Side-Chain Size and Charge at a Helical Minibinder Interface

The starting design was a 66-residue minibinder that lay with its second helix against a largely helical patch of a bacterial fasciclin domain-containing protein.

Target sequence: MDQSRSTPGTEAVRNNPTGPARNIVDTAIAAGNFTIFAAGLKAAGLTDEFAAKGPFTVFAPTDEAFKKLPSGAYDALLRDSAKLKAVLKYHVVSGHYMAKDVKSGEVMTQQGSTLTITGSPADMRVNGARVTKPDLAATNGIIHAIDAVILPKNWQLLAAAA

Starting binder sequence: SLEQELADVKAERKRYKAGYLRKIRYMKENGAPEEEIRMARLAYRLMMIAYAIEIRELEEKIAAQQ

A model of the two together, with the target as the first chain:
């Protein structure tokens, strides 16, 4: 009900929260540093899918991560909804994987091609992007913040099919 | 009603655009780095795409009611 339950009026309620209160999309929005990623999900028409289905593990680029995106990629993502959708789905994997449970290797994404996980749980990388804040829990999955946007191979060719 | 939802989304889009214009003015007046302005513009343009899609979907649903 009221997410501001830390107010004085709610302290008489049992203070043992049983878990996350928000789905992946709402958790990303509430964190405040994934505003471009969240706007992208909305623009691609993916919010209902990722809010209601799952479980999902999301490697969510922070707003700072978008600073590393080449200018040509900006234009392509804005111009081509199929390319935008593919890139965003590439950040999402089926399953509930805490950082401690993620194995190095290739993992299939919702986009349909693989991404590569390397490193250790304390220094995990996804296609070379560093996980800066792991294990943001949501009702239908887990979010790991990453410091760069990851792009599937041949992502520019995906736009040609539109 | 779907018609009320459509009107609400259009009003929300107008409010969002006004807020964005104020934000950009504030950033420029306070010397924000160019990359921060570019990122704000990216978020804005993605949100405008999102509003356009939602509006189109509502218009299609309204047309399907006949």
């Amino acid at each position: 009900m009221d997410q501001s339950r830390s107010t004085p009026g709610t302290e008489a309620v049992r203070n043992n929260p049983t878990g996350p209160a928000r789905n992946i999309v709402d958790t990303a929005i509430a964190a405040g540093n994934f505003t471009i990623f969240a706007a992208g999900l909305k623009a691609a028409g993916l919010t209902d899918e990722f809010a209601a289905k799952g479980p999902f593990t999301v490697f969510a680029p922070t707003d700072e991560a978008f600073k590393k995106l080449p200018s040509g990629a900006y234009d392509a993502l804005l111009r081509d909804s199929a390319k935008l959708k593919a890139v965003l789905k590439y950040h999402v994997v089926s399953g509930h994987y805490m950082a401690k449970d993620v194995k190095s290797g290739e993992v299939m994404t919702q986009q349909g091609s693989t991404l590569t996980i390397t490193g250790s749980p304390a220094d995990m990388r996804v296609n070379g992007a560093r996980v800066t804040k792991p294990d943001l829990a949501a009702t239908n999955g887990i979010i790991h913040a990453i410091d760069a946007v990851i792009l599937p191979k041949n992502w520019q060719l995906l736009a040609a099919a539109a | 009603s779907l018609e009320q939802e459509l009107a609400d989304v259009k009003a929300e889009r107008k409010r969002y655009k006004a807020g964005y214009l104020r934000k950009i003015r504030y950033m420029k007046e306070n010397g924000a780095p160019e990359e921060e302005i570019r990122m704000a513009r990216l978020a804005y343009r993605l949100m405008m795409i999102a509003y356009a899609i939602e509006i189109r979907e509502l218009e299609e649903k309204i047309a399907a009611q006949q």

At one end of the site, binder E35 and R38 met target K67 and Y74, respectively. In the middle, binder M39, L42 and L46 covered a hydrophobic surface that included target I36, F66, Y74 and L78. Farther along, binder M47, I49 and A50 lay around target K42 and A43. All structures and outcomes were computed rather than measured, with a model's score for the interface serving to judge each candidate against the working design, the best one so far.

The first candidate carried R38I, replacing the arginine that rested against target Y74. It was inferior by the score and was dropped. The model could not place it on the target with confidence, so no contacts explained the loss.

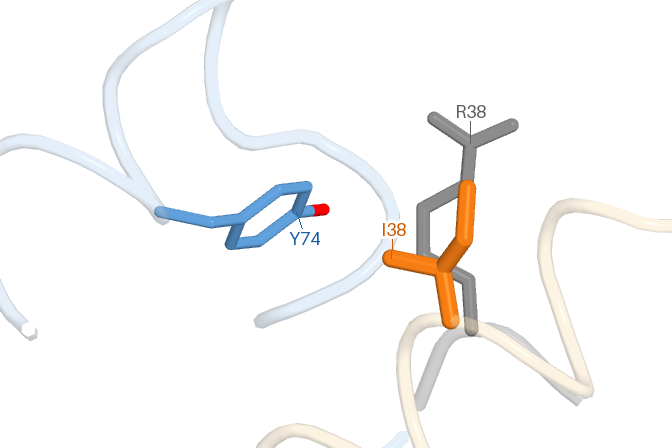
R38I beside target Y74, with the old side chain in gray, the new one in orange and target residues in blue. Dashes in these pictures mark polar contacts in a single prediction; a bond that most other predictions lack is treated as absent in the text.

L46M changed a leucine seated among target A39, G40, A43, L78 and L84. This candidate came out behind in the prediction and had no reliable binding position. The hollow probably suited branched leucine better than the longer, more flexible methionine.

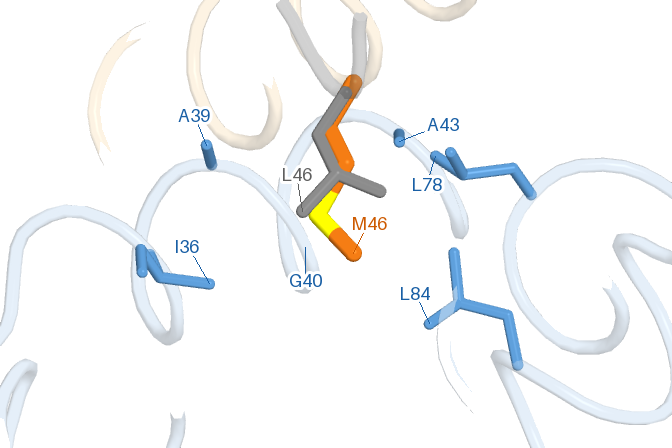
L46M among target I36, A39, G40, A43, L78 and L84.

E36D shortened a glutamate that only grazed target K67. The candidate was far superior by the score and became the working design. D36 formed a salt bridge with K67. Since the charge was unchanged, the gain likely came from the shorter side chain holding its carboxylate in a better place.

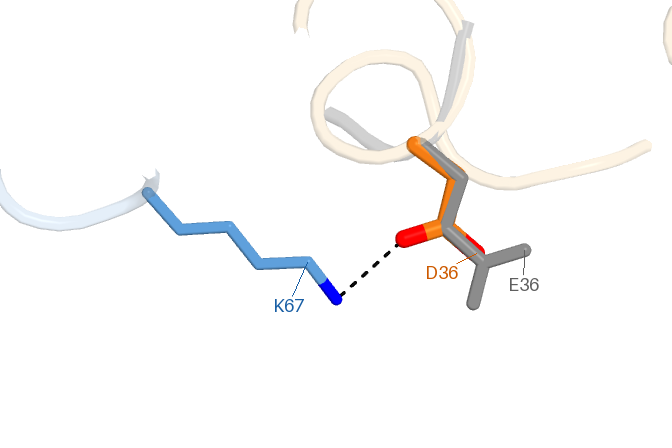
E36D next to target K67.

E35D made the same exchange at the neighboring glutamate, which leaned on target K67. It came out ahead in the prediction and was carried forward. D35 leaned on the same lysine, so the contacts did not account for the gain.

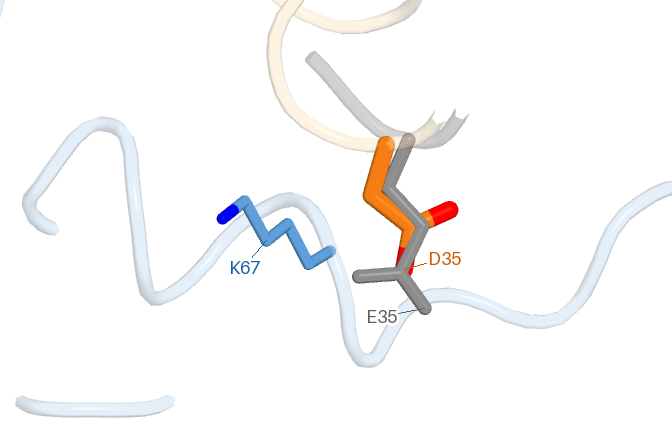
E35D next to target K67.

A50I enlarged an alanine lying against target K42 and A43. The prediction put this candidate far behind, with no dependable placement on the target. The helices apparently approached too closely here to admit a β-branched side chain.

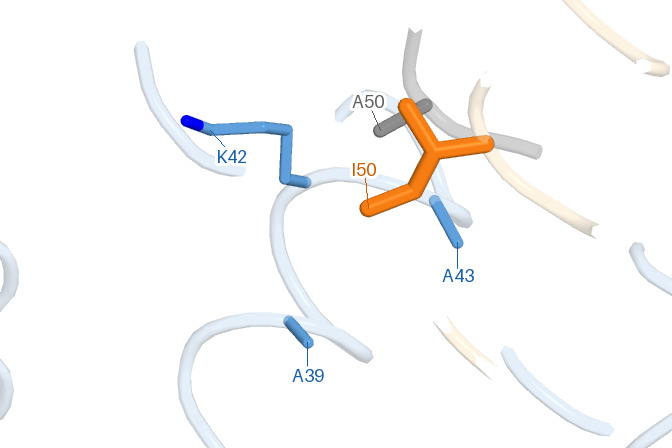
A50I opposite target A39, K42 and A43.

A50L put leucine in place of the same alanine, again facing target K42 and A43. It too was far inferior by the score and could not be placed reliably. Moving the branch outward had not helped, which suggested that bulk itself was the problem. The working design kept its alanine.

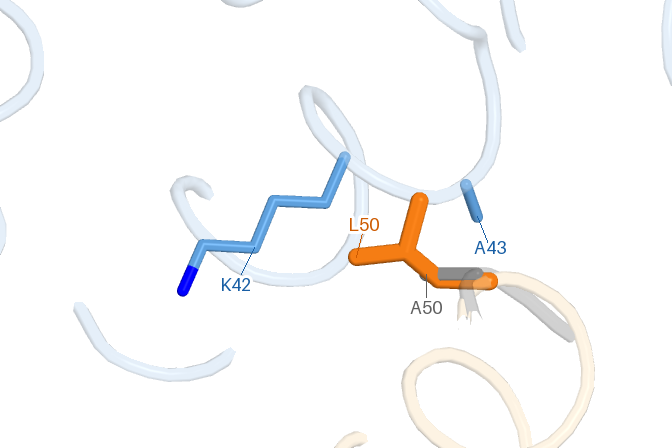
A50L laid onto the earlier design's pose, with target K42 and A43.

The next candidate was D36Y+R45K+I53A. Binder D36 had bridged to target K67 while lying near the like-charged E64, R45 had rested on target L78, and I53 had brushed target A43. The combination came out behind in the prediction and was set aside. Y36 touched K67 without a salt bridge, K45 still met L78, and A53 had no lasting contact. Binder M39 and I49 also lost touch with target Y74 and L78, respectively. The missing charge pair was a plausible cause, although no mutation was tested alone.

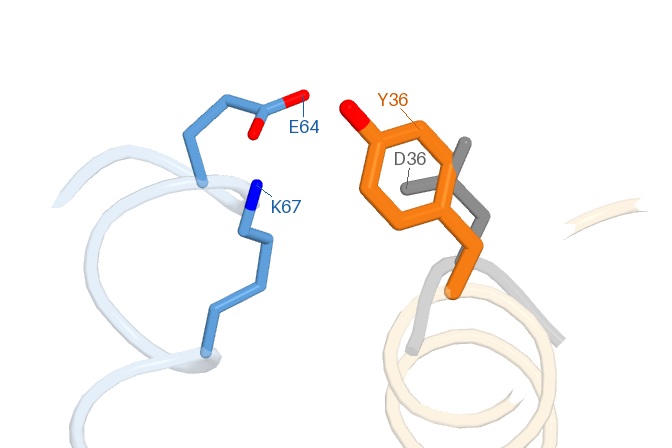
D36Y with target E64 and K67.

R38Q+A50G+I53L altered an arginine that by now had no stable target contact, the alanine against target K42 and A43, and the isoleucine skimming target A43. Superior by the score, this candidate became the working design. Q38 stayed clear of the target, G50 lightly touched K42 and A43, and L53 grazed the stretch from K42 to G45. Elsewhere, binder Y51 settled against target K42, binder E54 formed a salt bridge with that lysine, and binder D35 gained one with target K67. Glycine may have let the helices draw closer, consistent with the results for larger residues at position 50, but the credit belonged to the mutations as a group.

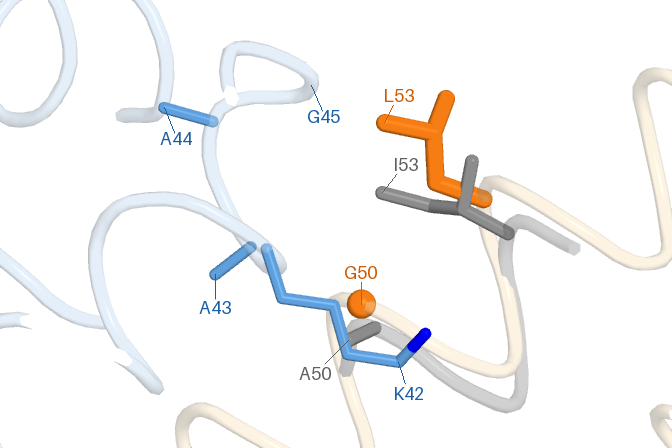
A50G and I53L along target K42, A43, A44 and G45.

A43I replaced the binder's own A43, which sat against target I36. The candidate fell behind in the prediction and was not kept. The isoleucine reached target T35 as well as I36, and binder D36 was no longer close to target E64. Neither change explained the loss, though the added bulk may have shifted the helix.

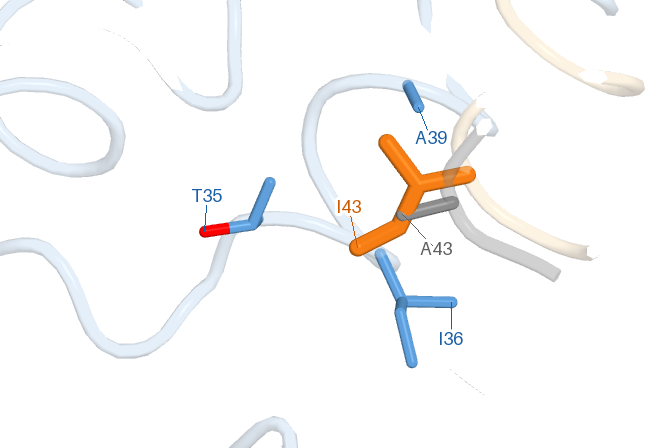
Binder A43I facing target T35, I36 and A39.

G50W put the largest side chain where glycine had made only glancing contact with target K42 and A43. By the score it was far inferior, and no trustworthy complex emerged. As with isoleucine and leucine, there was probably too little room.

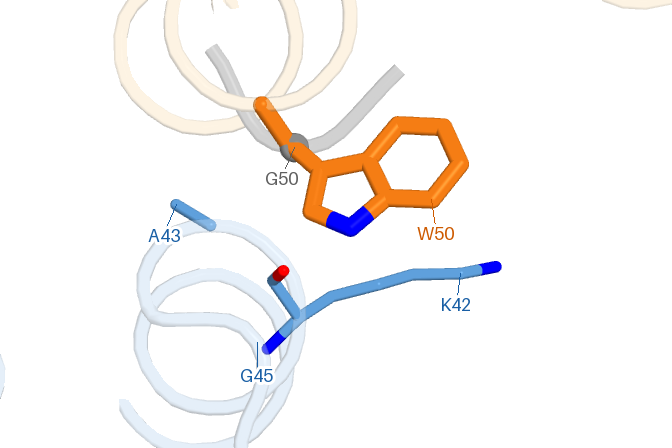
G50W with target K42, A43 and G45.

L42F+I49L+L58I changed a leucine lying on target I36, Y74 and L78, an isoleucine on target A43 and L78, and a leucine without a steady partner. The candidate came out about level in the prediction, leaving the working design unchanged. F42 kept the old contacts and added target F66, L49 retained only L78, and I58 remained unengaged. These hydrophobic exchanges were either each tolerated or offset one another.

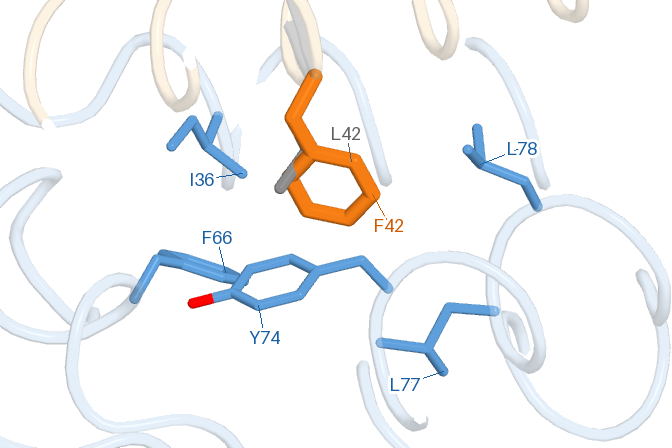
L42F among target I36, F66, Y74, L77 and L78.

I49K introduced a charge in place of the isoleucine touching target A43 and L78. The score was essentially unchanged, and I49 stayed. The lysine lay along L78 and hydrogen-bonded to its backbone, perhaps making up for the lost contact with target A43.

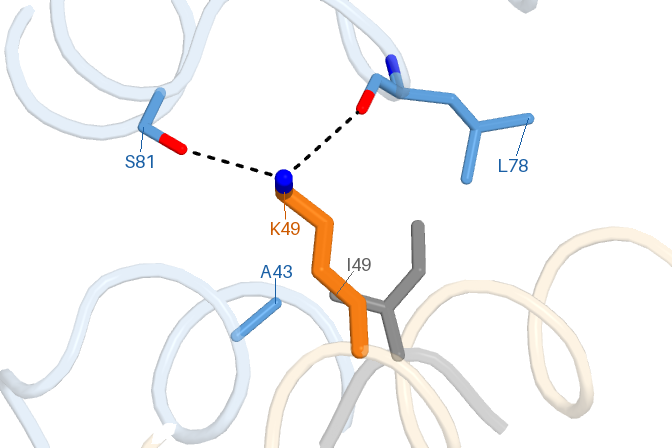
I49K near target A43, L78 and S81.

M39G removed a side chain that spanned target I36, F66, K67 and Y74. This candidate was inferior by the score. Glycine only brushed I36, and the salt bridge from binder D35 to target K67 disappeared. Methionine, which was retained, probably both buried hydrophobic surface and steadied the nearby charge pair.

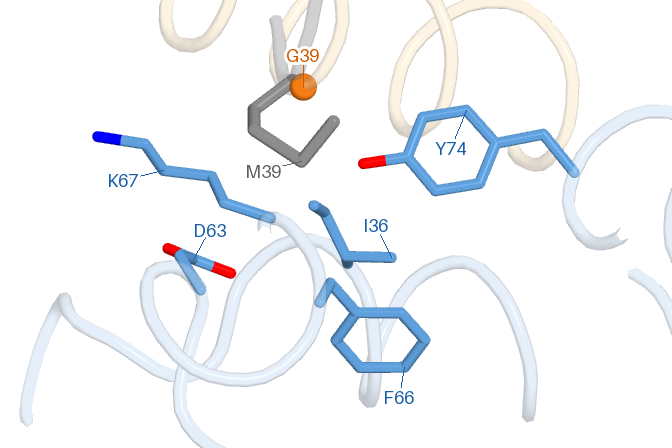
M39G with target I36, D63, F66, K67 and Y74.

L46V shortened the leucine nestled against target A39, G40, A43 and L78. It came out far behind in the prediction, with its position on the target uncertain. Valine likely could not reach into the hollow, and it also favors helices less. Together with L46M, this pointed to a need for leucine's particular shape.

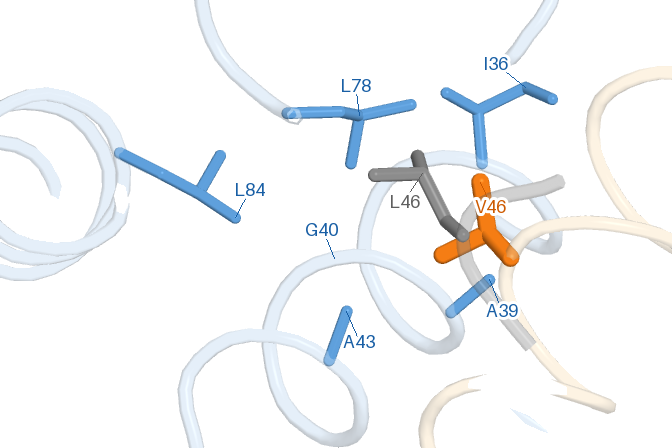
L46V among target I36, A39, G40, A43, L78 and L84.

L2F changed a residue on the binder's first helix that had no sustained contact with the target. The candidate roughly tied with the working design by the score and was not adopted. Phenylalanine found no lasting partner either, as expected outside the interface.

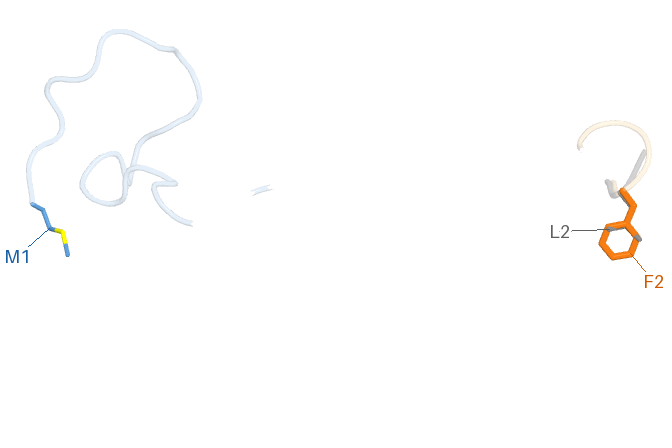
L2F with target M1.

L53G removed the leucine that skimmed target K42, A43, A44 and G45. The prediction was about the same, so the leucine remained. G53 made no stable contact, suggesting that the light touches of L53 had contributed little.

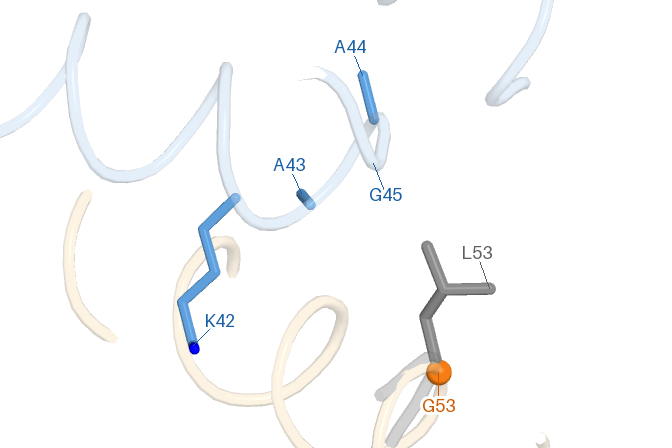
L53G along target K42, A43, A44 and G45.

The best design overall carried E35D+E36D+R38Q+A50G+I53L. It was far superior to the start by the score, and its interface was predicted with confidence.

Final binder sequence: SLEQELADVKAERKRYKAGYLRKIRYMKENGAPEDDIQMARLAYRLMMIGYALEIRELEEKIAAQQ

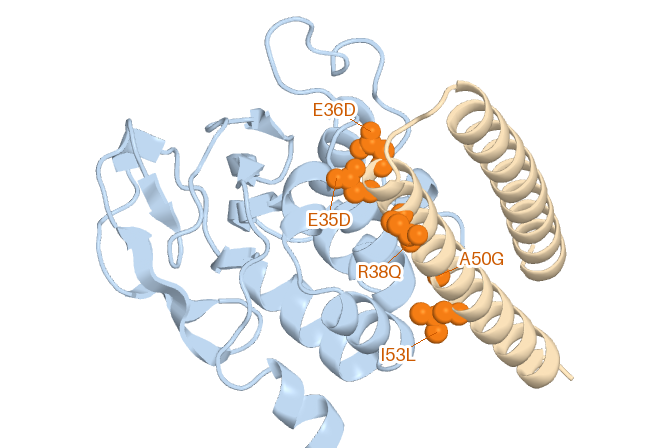
The final complex, with the target in pale blue, the binder in pale orange and the side chains that differ from the start as orange spheres.

For this target, the predictions favored a helix with a hydrophobic center and acidic residues toward both ends. The center called for leucine at binder position 46, a long nonpolar side chain such as methionine at 39, and a large hydrophobic residue at 42. Aspartates at 35 and 36 paired with target K67, while binder Y51 and E54 engaged target K42. Binder positions 43 and 50 did best when small, with alanine at 43 and glycine or alanine at 50, whereas 2, 49 and 53 tolerated change. The changes to avoid were, above all, bulk at 50 and valine at 46, followed by methionine at 46, glycine at 39 and isoleucine at 38 or 43.